Q: The target is a DUF4176 domain-containing protein from Streptococcus: MSETLLPMGTVVKLKDQTELIIIGRGSLVEQNQELVYFEYTSVLVPTGYQQADQLYFFNNSDIREVVFMGYKNDAEIEFESNFYQLVKKAGFKKGVTEL

The starting binder is this nanobody, numbered sequentially along its chain: QVQLVESGGGLVQAGGSLRLSCAASGRTDWIYAMGWFRQAPGKEREIVGAIYWGSGSTYYADSVRGRVTISRDYAQNTVYLQMNSLKPEDTAVYYCAAVDLFLQGNISYERVYLYWGQGTQVTVSS

Structure prediction before any mutation:
């Protein structure tokens, strides 16, 4: 699977049919007393952000379909081009979504 | 890619005040948050507090709440730790640290801080 990072505002459908809009990239989350990272932080379409406990974390491997590709400017392109190198340097394990 | 240098440490009497500074250089546009940590002799390093670089929102550990203030100078890429009502148990090496923009997490967790300064000694005498 490619190390391609999707831009902010991208809408995806996950393999469990959940429809999400990406609002962040590169989140550290505590999972089973271990700190792991996820590629994406998101919220449900159409309800959006309501409280922090409504955030969804997922990775490229969870995506069934990209419904809408988000906006890219120069800053976003630079963020995307540096993301995986910096995350690898940090040394955290990638998290796994629980269905 | 970020360098951090602490200054302002020294010897101070109990009940006194001290202001620490931390200057950031390098890719400072990659800073998400900055924190202050301390390590007393024979103890584990612990967080004192932290500040989100963009919003300016702060976090303080319970052991120092009400006695410290963290602030930032955005233009000079500098974060400050103002400590008041100092006690002998505040004696420690104080470290500045930064959270990377590309991997964000709970800023109260030491493990999310990827860049560290060399530390500055604070000694509080009776």
């Amino acid at each position: 699977m490619s190390e391609t990072l999707l831009p902010m505002g991208t809408v995806v459908k996950l393999k469990d049919q959940t429809e999400l809009i990406i609002i962040g990239r590169g989140s550290l989350v505590e999972q089973n007393q271990e700190l792991v990272y996820f590629e994406y932080t998101s919220v449900l379409v159409p309800t959006g952000y309501q409280q922090a406990d409504q955030l969804y974390f997922f990775n490229n491997s969870d995506i069934r379909e990209v419904v809408f590709m988000g906006y890219k400017n120069d800053a976003e392109i630079e963020f995307e081009s540096n993301f995986y190198q910096l995350v690898k340097k940090a040394g955290f394990k990638k998290g796994v979504t629980e269905l | 890619q970020v360098q951090l240098v602490e200054s302002g440490g020294g010897l101070v009497q109990a009940g006194g005040s001290l202001r620490l500074s931390c200057a950031a250089s390098g890719r400072t546009d990659w800073i998400y948050a900055m924190g202050w940590f301390r390590q007393a002799p024979g103890k584990e390093r612990e967080i004192v507090g932290a500040i989100y670089w963009g919003s300016g929102s702060t976090y303080y550990a319970d052991s120092v709440r009400g006695r410290v203030t963290i602030s930032r100078d955005y233009a000079q890429n500098t974060v400050y730790l103002q400590m008041n009502s100092l006690k002998p148990e505040d004696t420690a090496v104080y470290y500045c640290a930064a959270v990377d923009l590309f991997l964000q997490g709970n800023i109260s967790y030491e493990r999310v801080y990827l860049y560290w300064g060399q530390g500055t000694q604070v000694t509080v005498s009776s």

A: Every structure here is a computed model of the two together, and every binding outcome is a prediction, not a measurement.

Q: The binder's Q104, in CDR3, forms backbone-to-backbone hydrogen bonds with target strand residues G26 and L28. If the starting design acquires Q104->K, which way would binding move?

A: Probably nowhere; the prediction stays flat, so the start remains the running best. Lysine keeps those bonds and adds one to the backbone of target R25. Meanwhile, binder D100 and L103 gain contact with target L86, W30 and F102 lose it, and F102 also leaves target F83. The gains and losses may cancel.

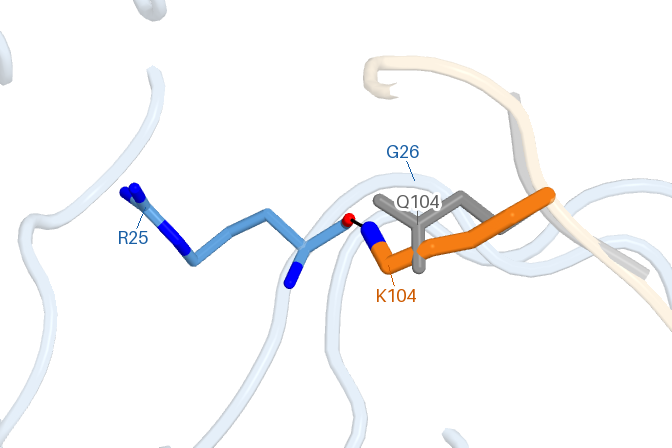
Q104->K is shown with the old side chain in gray, the new one in orange, and target R25 and G26 in blue. Throughout, dashed lines are the polar contacts of just the one model drawn; the discussion ignores those that don't recur across predictions.

Q: Binder L101, in CDR3, rests against F79 on a target helix. In which direction does L101->V push binding?

A: Upward, by prediction, and this mutant becomes the running best. Valine still meets F79, and binder W30 gains contact with target E78. The shorter, beta-branched side chain may let the loop settle better against the helix.

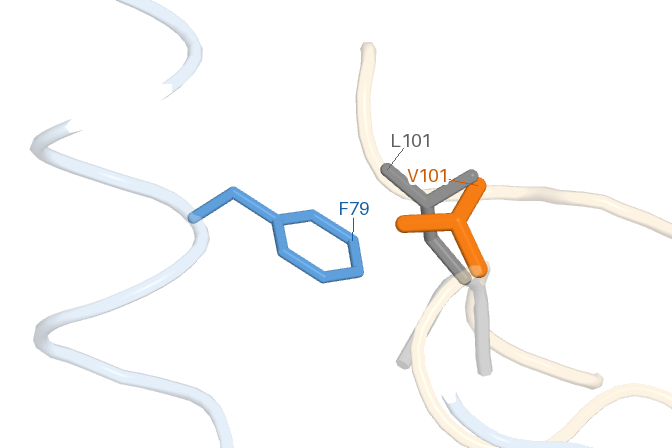
L101->V is shown beside target F79.

Q: Binder Y115, in CDR3, only grazes target L86. What does Y115->H do to affinity?

A: It leaves predicted affinity about the same and is not kept. Histidine has no lasting contact with the target, which suggests the tyrosine's light touch contributes little.

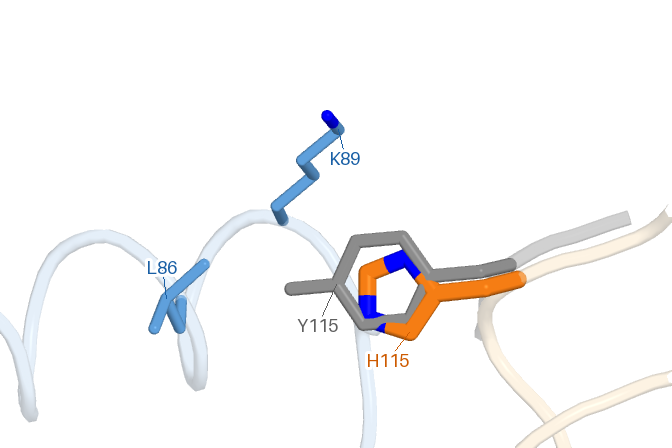
Y115->H is shown with target L86 and K89.

Q: Binder Y109, in CDR3, lies against target strand residue L35. Is the Y109->R mutant worse at binding than the running best?

A: No, it is predicted to be better, and the edit is carried forward. Arginine forms a salt bridge with target E30. That pairing of opposite charges seems to outweigh the changes elsewhere: binder W30 loses target E78, and binder D29 now sits near that same negative residue.

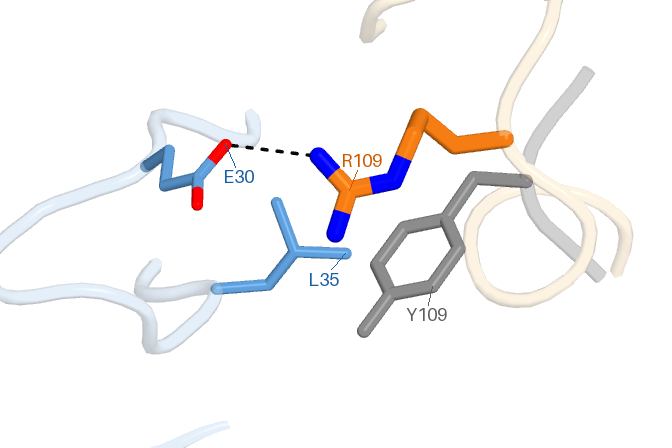
Y109->R is shown with target E30 and L35.

Q: Binder L114, in CDR3, sits against target helix residue A90. Does L114->D enhance binding?

A: No, it reduces predicted binding, so leucine stays. Aspartate hardly reaches A90, although binder L103 picks up target G26 and binder R109 picks up target L35. A short, charged side chain is probably a poor match for this nonpolar patch.

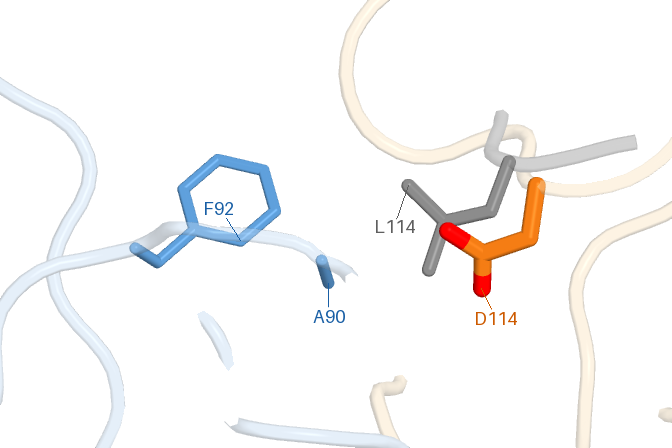
L114->D is shown with target A90 and F92.

Q: Binder L103, in CDR3, nestles among target L28, Y37, V87 and F92. If the running best acquires L103->A, where would binding go?

A: Sharply downward, the prediction says, and the edit is dropped. The mutant has no reliable modeled placement on the target, so its contacts are unknown. Leucine likely fills a hydrophobic pocket between the target's strands and helix that a methyl group cannot.

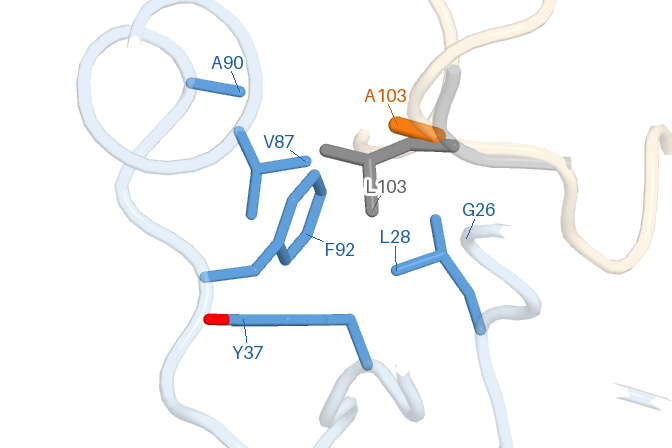
L103->A is shown with target G26, L28, Y37, V87, A90 and F92.

Q: Binder S57, in CDR2, makes no consistent contact with the target. Which way does S57->N push binding?

A: Nowhere; predicted binding stays put, and serine is retained. Asparagine does not engage the target either, so this polar swap probably falls outside the interface.

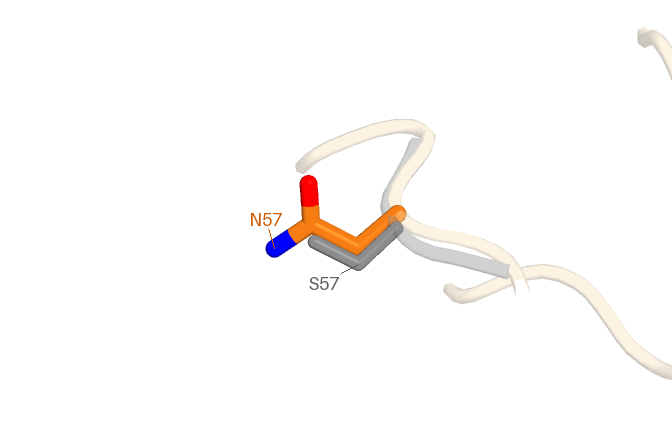
S57->N is shown with no target residue near enough to draw.

Q: Back at binder Y115, with its faint touch on target L86, what does Y115->W do to affinity?

A: Computed affinity hardly changes, and the running best stands. Tryptophan finds no stable partner on the target, so the larger ring apparently adds no useful packing.

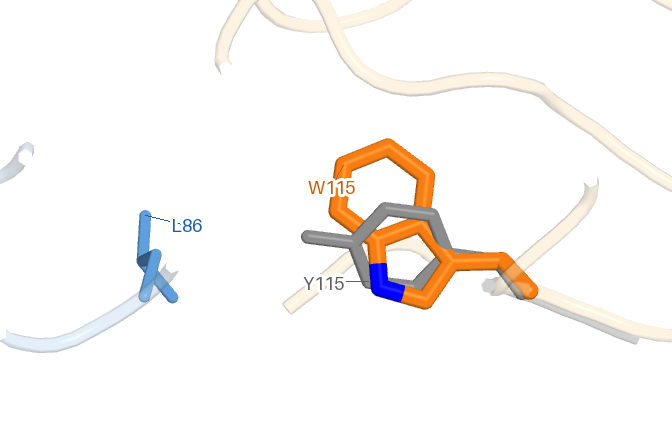
Y115->W is shown with target L86.

Q: Y115->V replaces that same ring, which skims target L86, with a small branched side chain. Is this mutant worse than the running best?

A: No, it is predicted to be equivalent, and tyrosine stays. Valine has no persistent target contact. With histidine, tryptophan and valine all neutral, this position seems to matter little for binding.

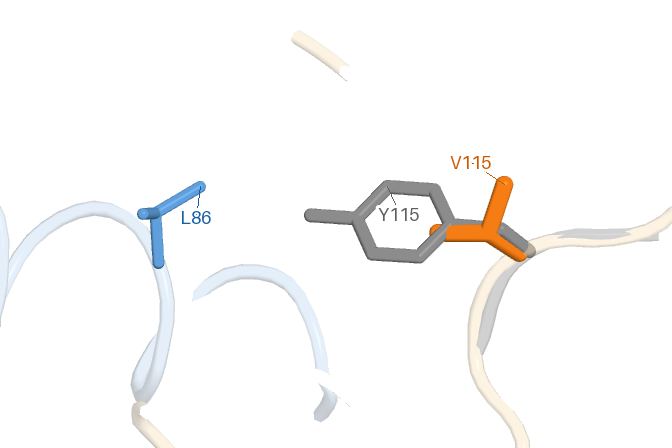
Y115->V is shown with target L86.

Q: Binder Q104 still pairs its backbone with target G26 and L28. Does Q104->K enhance binding now that the running best carries L101->V + Y109->R?

A: Yes, here it enhances predicted binding and joins the running best. Lysine preserves the backbone pairing and adds hydrogen bonds to the backbone of target R25 and G26. On the starting design, the same edit lacks the added G26 bond and reshuffles the packing on the target helix. Those differences may explain why its value depends on the surrounding sequence.

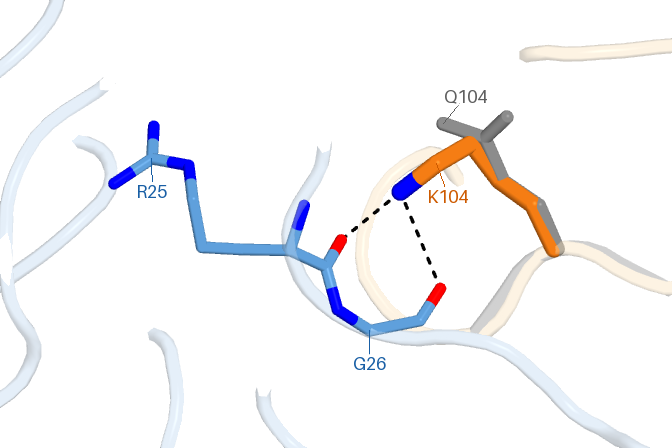
Q104->K is shown with target R25 and G26.

Q: Binder F102, in CDR3, presses against target helix residues F79, N82, F83 and L86. If the running best acquires F102->P, which way would binding move?

A: Far downward, by prediction, so phenylalanine stays. No trustworthy bound arrangement emerges for this mutant. Proline removes the aromatic ring and restricts the backbone, and either change could undo the fit.

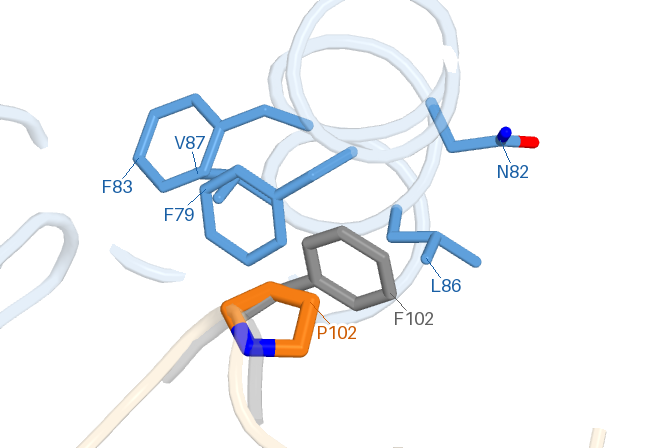
F102->P is shown with target F79, N82, F83, L86 and V87.

Q: Binder Y32, in CDR1, has no regular contact with the target. In which direction does Y32->W push binding?

A: In neither; modeled binding holds level, and the edit is left out. Tryptophan also fails to engage the target, so its extra surface presumably goes unused.

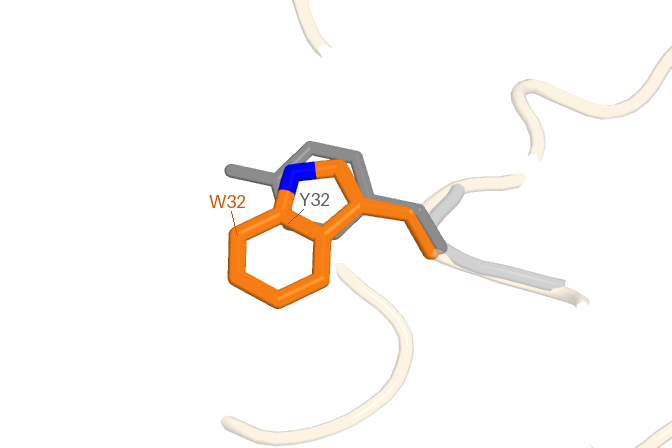
Y32->W is shown with no target residue within drawing range.

Q: In the running best, binder L114 now leans on target loop residue F92. What does L114->I do to affinity?

A: It reduces predicted affinity, and leucine is retained. Isoleucine only brushes target A90 and F92. Since aspartate also loses ground here, the position seems to need leucine's shape and reach, with hydrophobicity alone falling short.

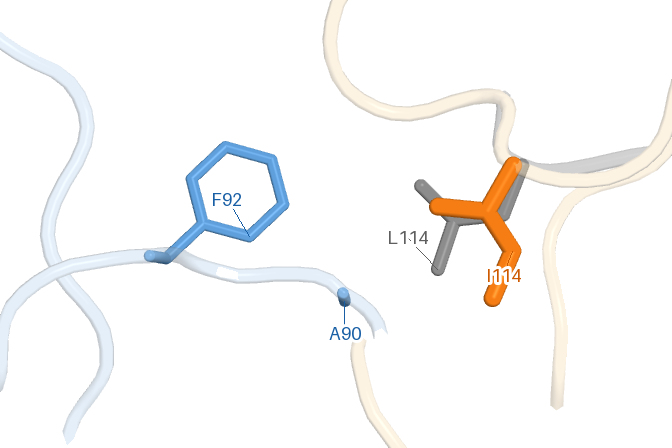
L114->I is shown with target A90 and F92.

Q: Binder F102 covers target F79, N82, F83 and L86. Is the F102->L mutant worse at binding than the running best?

A: Yes, it is predicted to be much worse, and it is set aside. Leucine still reaches F79, N82 and L86 but misses F83. Its neighbors shift too: among other changes, binder V101 loses target F79, and binder W30 trades target L86 for E78. Together with the proline result, this suggests the helix needs the broad, flat ring of phenylalanine.

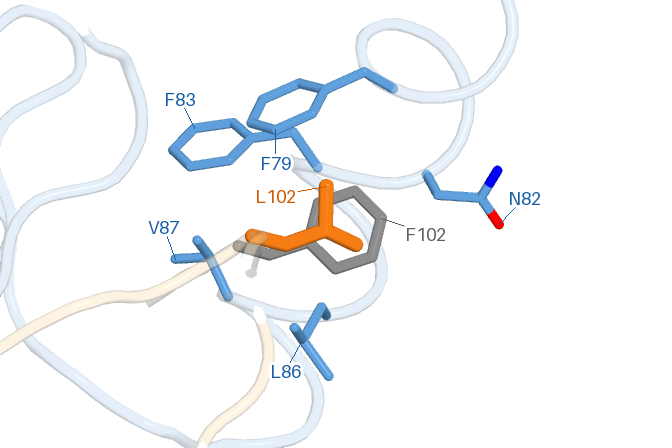
F102->L is shown with target F79, N82, F83, L86 and V87.

Q: Binder G105, in CDR3, makes only glancing contact with target L28. Does G105->S enhance binding?

A: No, it greatly reduces predicted binding, so glycine stays. Serine packs against L28 and binder R109 gains target L35, while binder L114 loses target F92. These contacts do not readily explain so large a drop. Glycine may allow a backbone shape or close approach that serine disfavors.

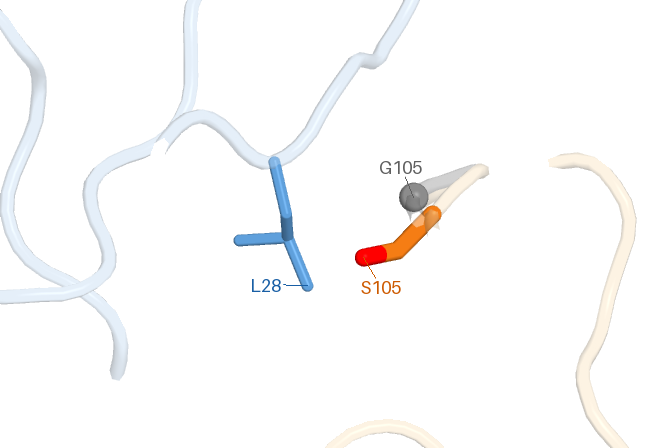
G105->S is shown beside target L28.

Q: Binder M34, in CDR1, has no sustained contact with the target. If the running best acquires M34->I, where would binding go?

A: Probably nowhere; the prediction is flat, and methionine remains. Isoleucine does not engage the target either. This position usually faces a nanobody's core, which may accept either hydrophobic residue.

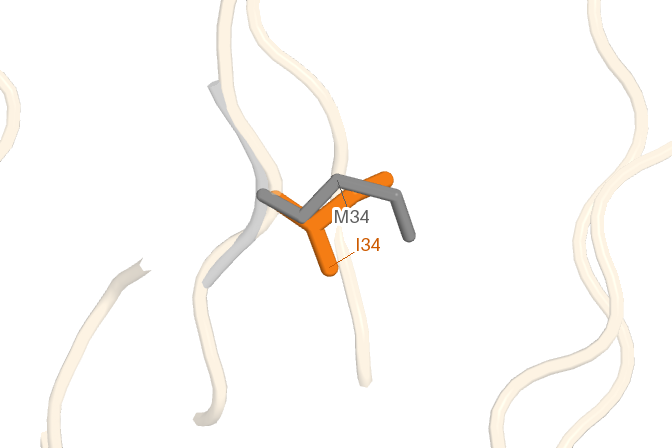
M34->I is shown with no target residue close enough to include.

Q: Binder W30, in CDR1, rests on target helix residues N82 and L86. In which direction does W30->F push binding?

A: Downward, by prediction, so tryptophan is kept. Phenylalanine touches the same residues, so the contacts alone do not account for the loss. Its smaller ring may cover them less fully.

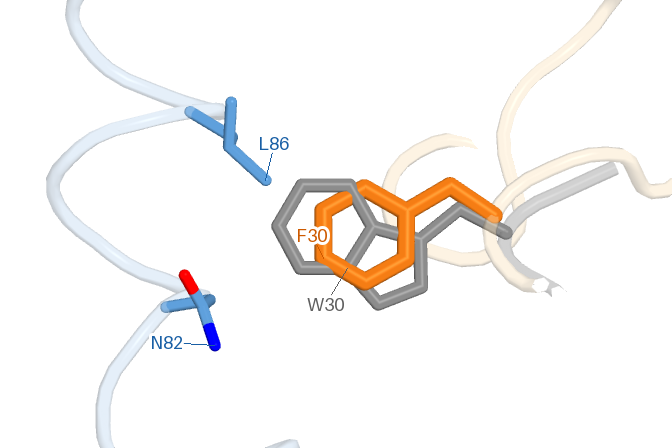
W30->F is shown with target N82 and L86.

Q: Which design is the best overall?

A: The one carrying L101->V + Q104->K + Y109->R. It is predicted to bind far better than the start, and its interface is modeled with confidence: QVQLVESGGGLVQAGGSLRLSCAASGRTDWIYAMGWFRQAPGKEREIVGAIYWGSGSTYYADSVRGRVTISRDYAQNTVYLQMNSLKPEDTAVYYCAAVDVFLKGNISRERVYLYWGQGTQVTVSS

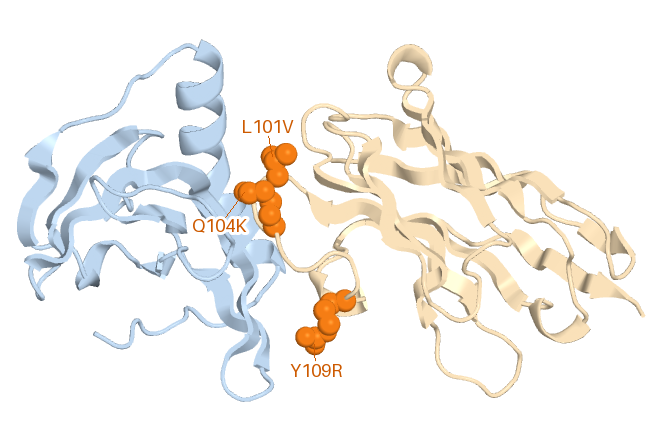
The whole final complex is shown with the target in pale blue, the binder in pale orange, and the side chains that differ from the start as orange spheres.

Q: What does this target want from a binder?

A: The predictions favor a hydrophobic center in CDR3: a compact V101 against target F79, an aromatic F102 across target F79, N82, F83 and L86, and L103 filling the space among target L28, Y37, V87 and F92. Flanking these, they favor the binder's large W30 ring on the helix and its L114 against target F92.

Along the target's strands, they favor polar partners. Binder R109 pairs with target E30, and K104, with the other kept edits present, does better than glutamine while bonding to the backbone of target R25, G26 and L28. Binder R27, R111 and V112 also meet target E78, L35 and L28, respectively, though no mutant tests them.

The predictions argue against shrinking the binder's W30, F102 or L103, putting proline at 102, replacing L114 with aspartate or isoleucine, and giving G105 even serine's small side chain. They are indifferent to the edits tried at binder Y32, M34, S57 and Y115, which touch the target little or not at all.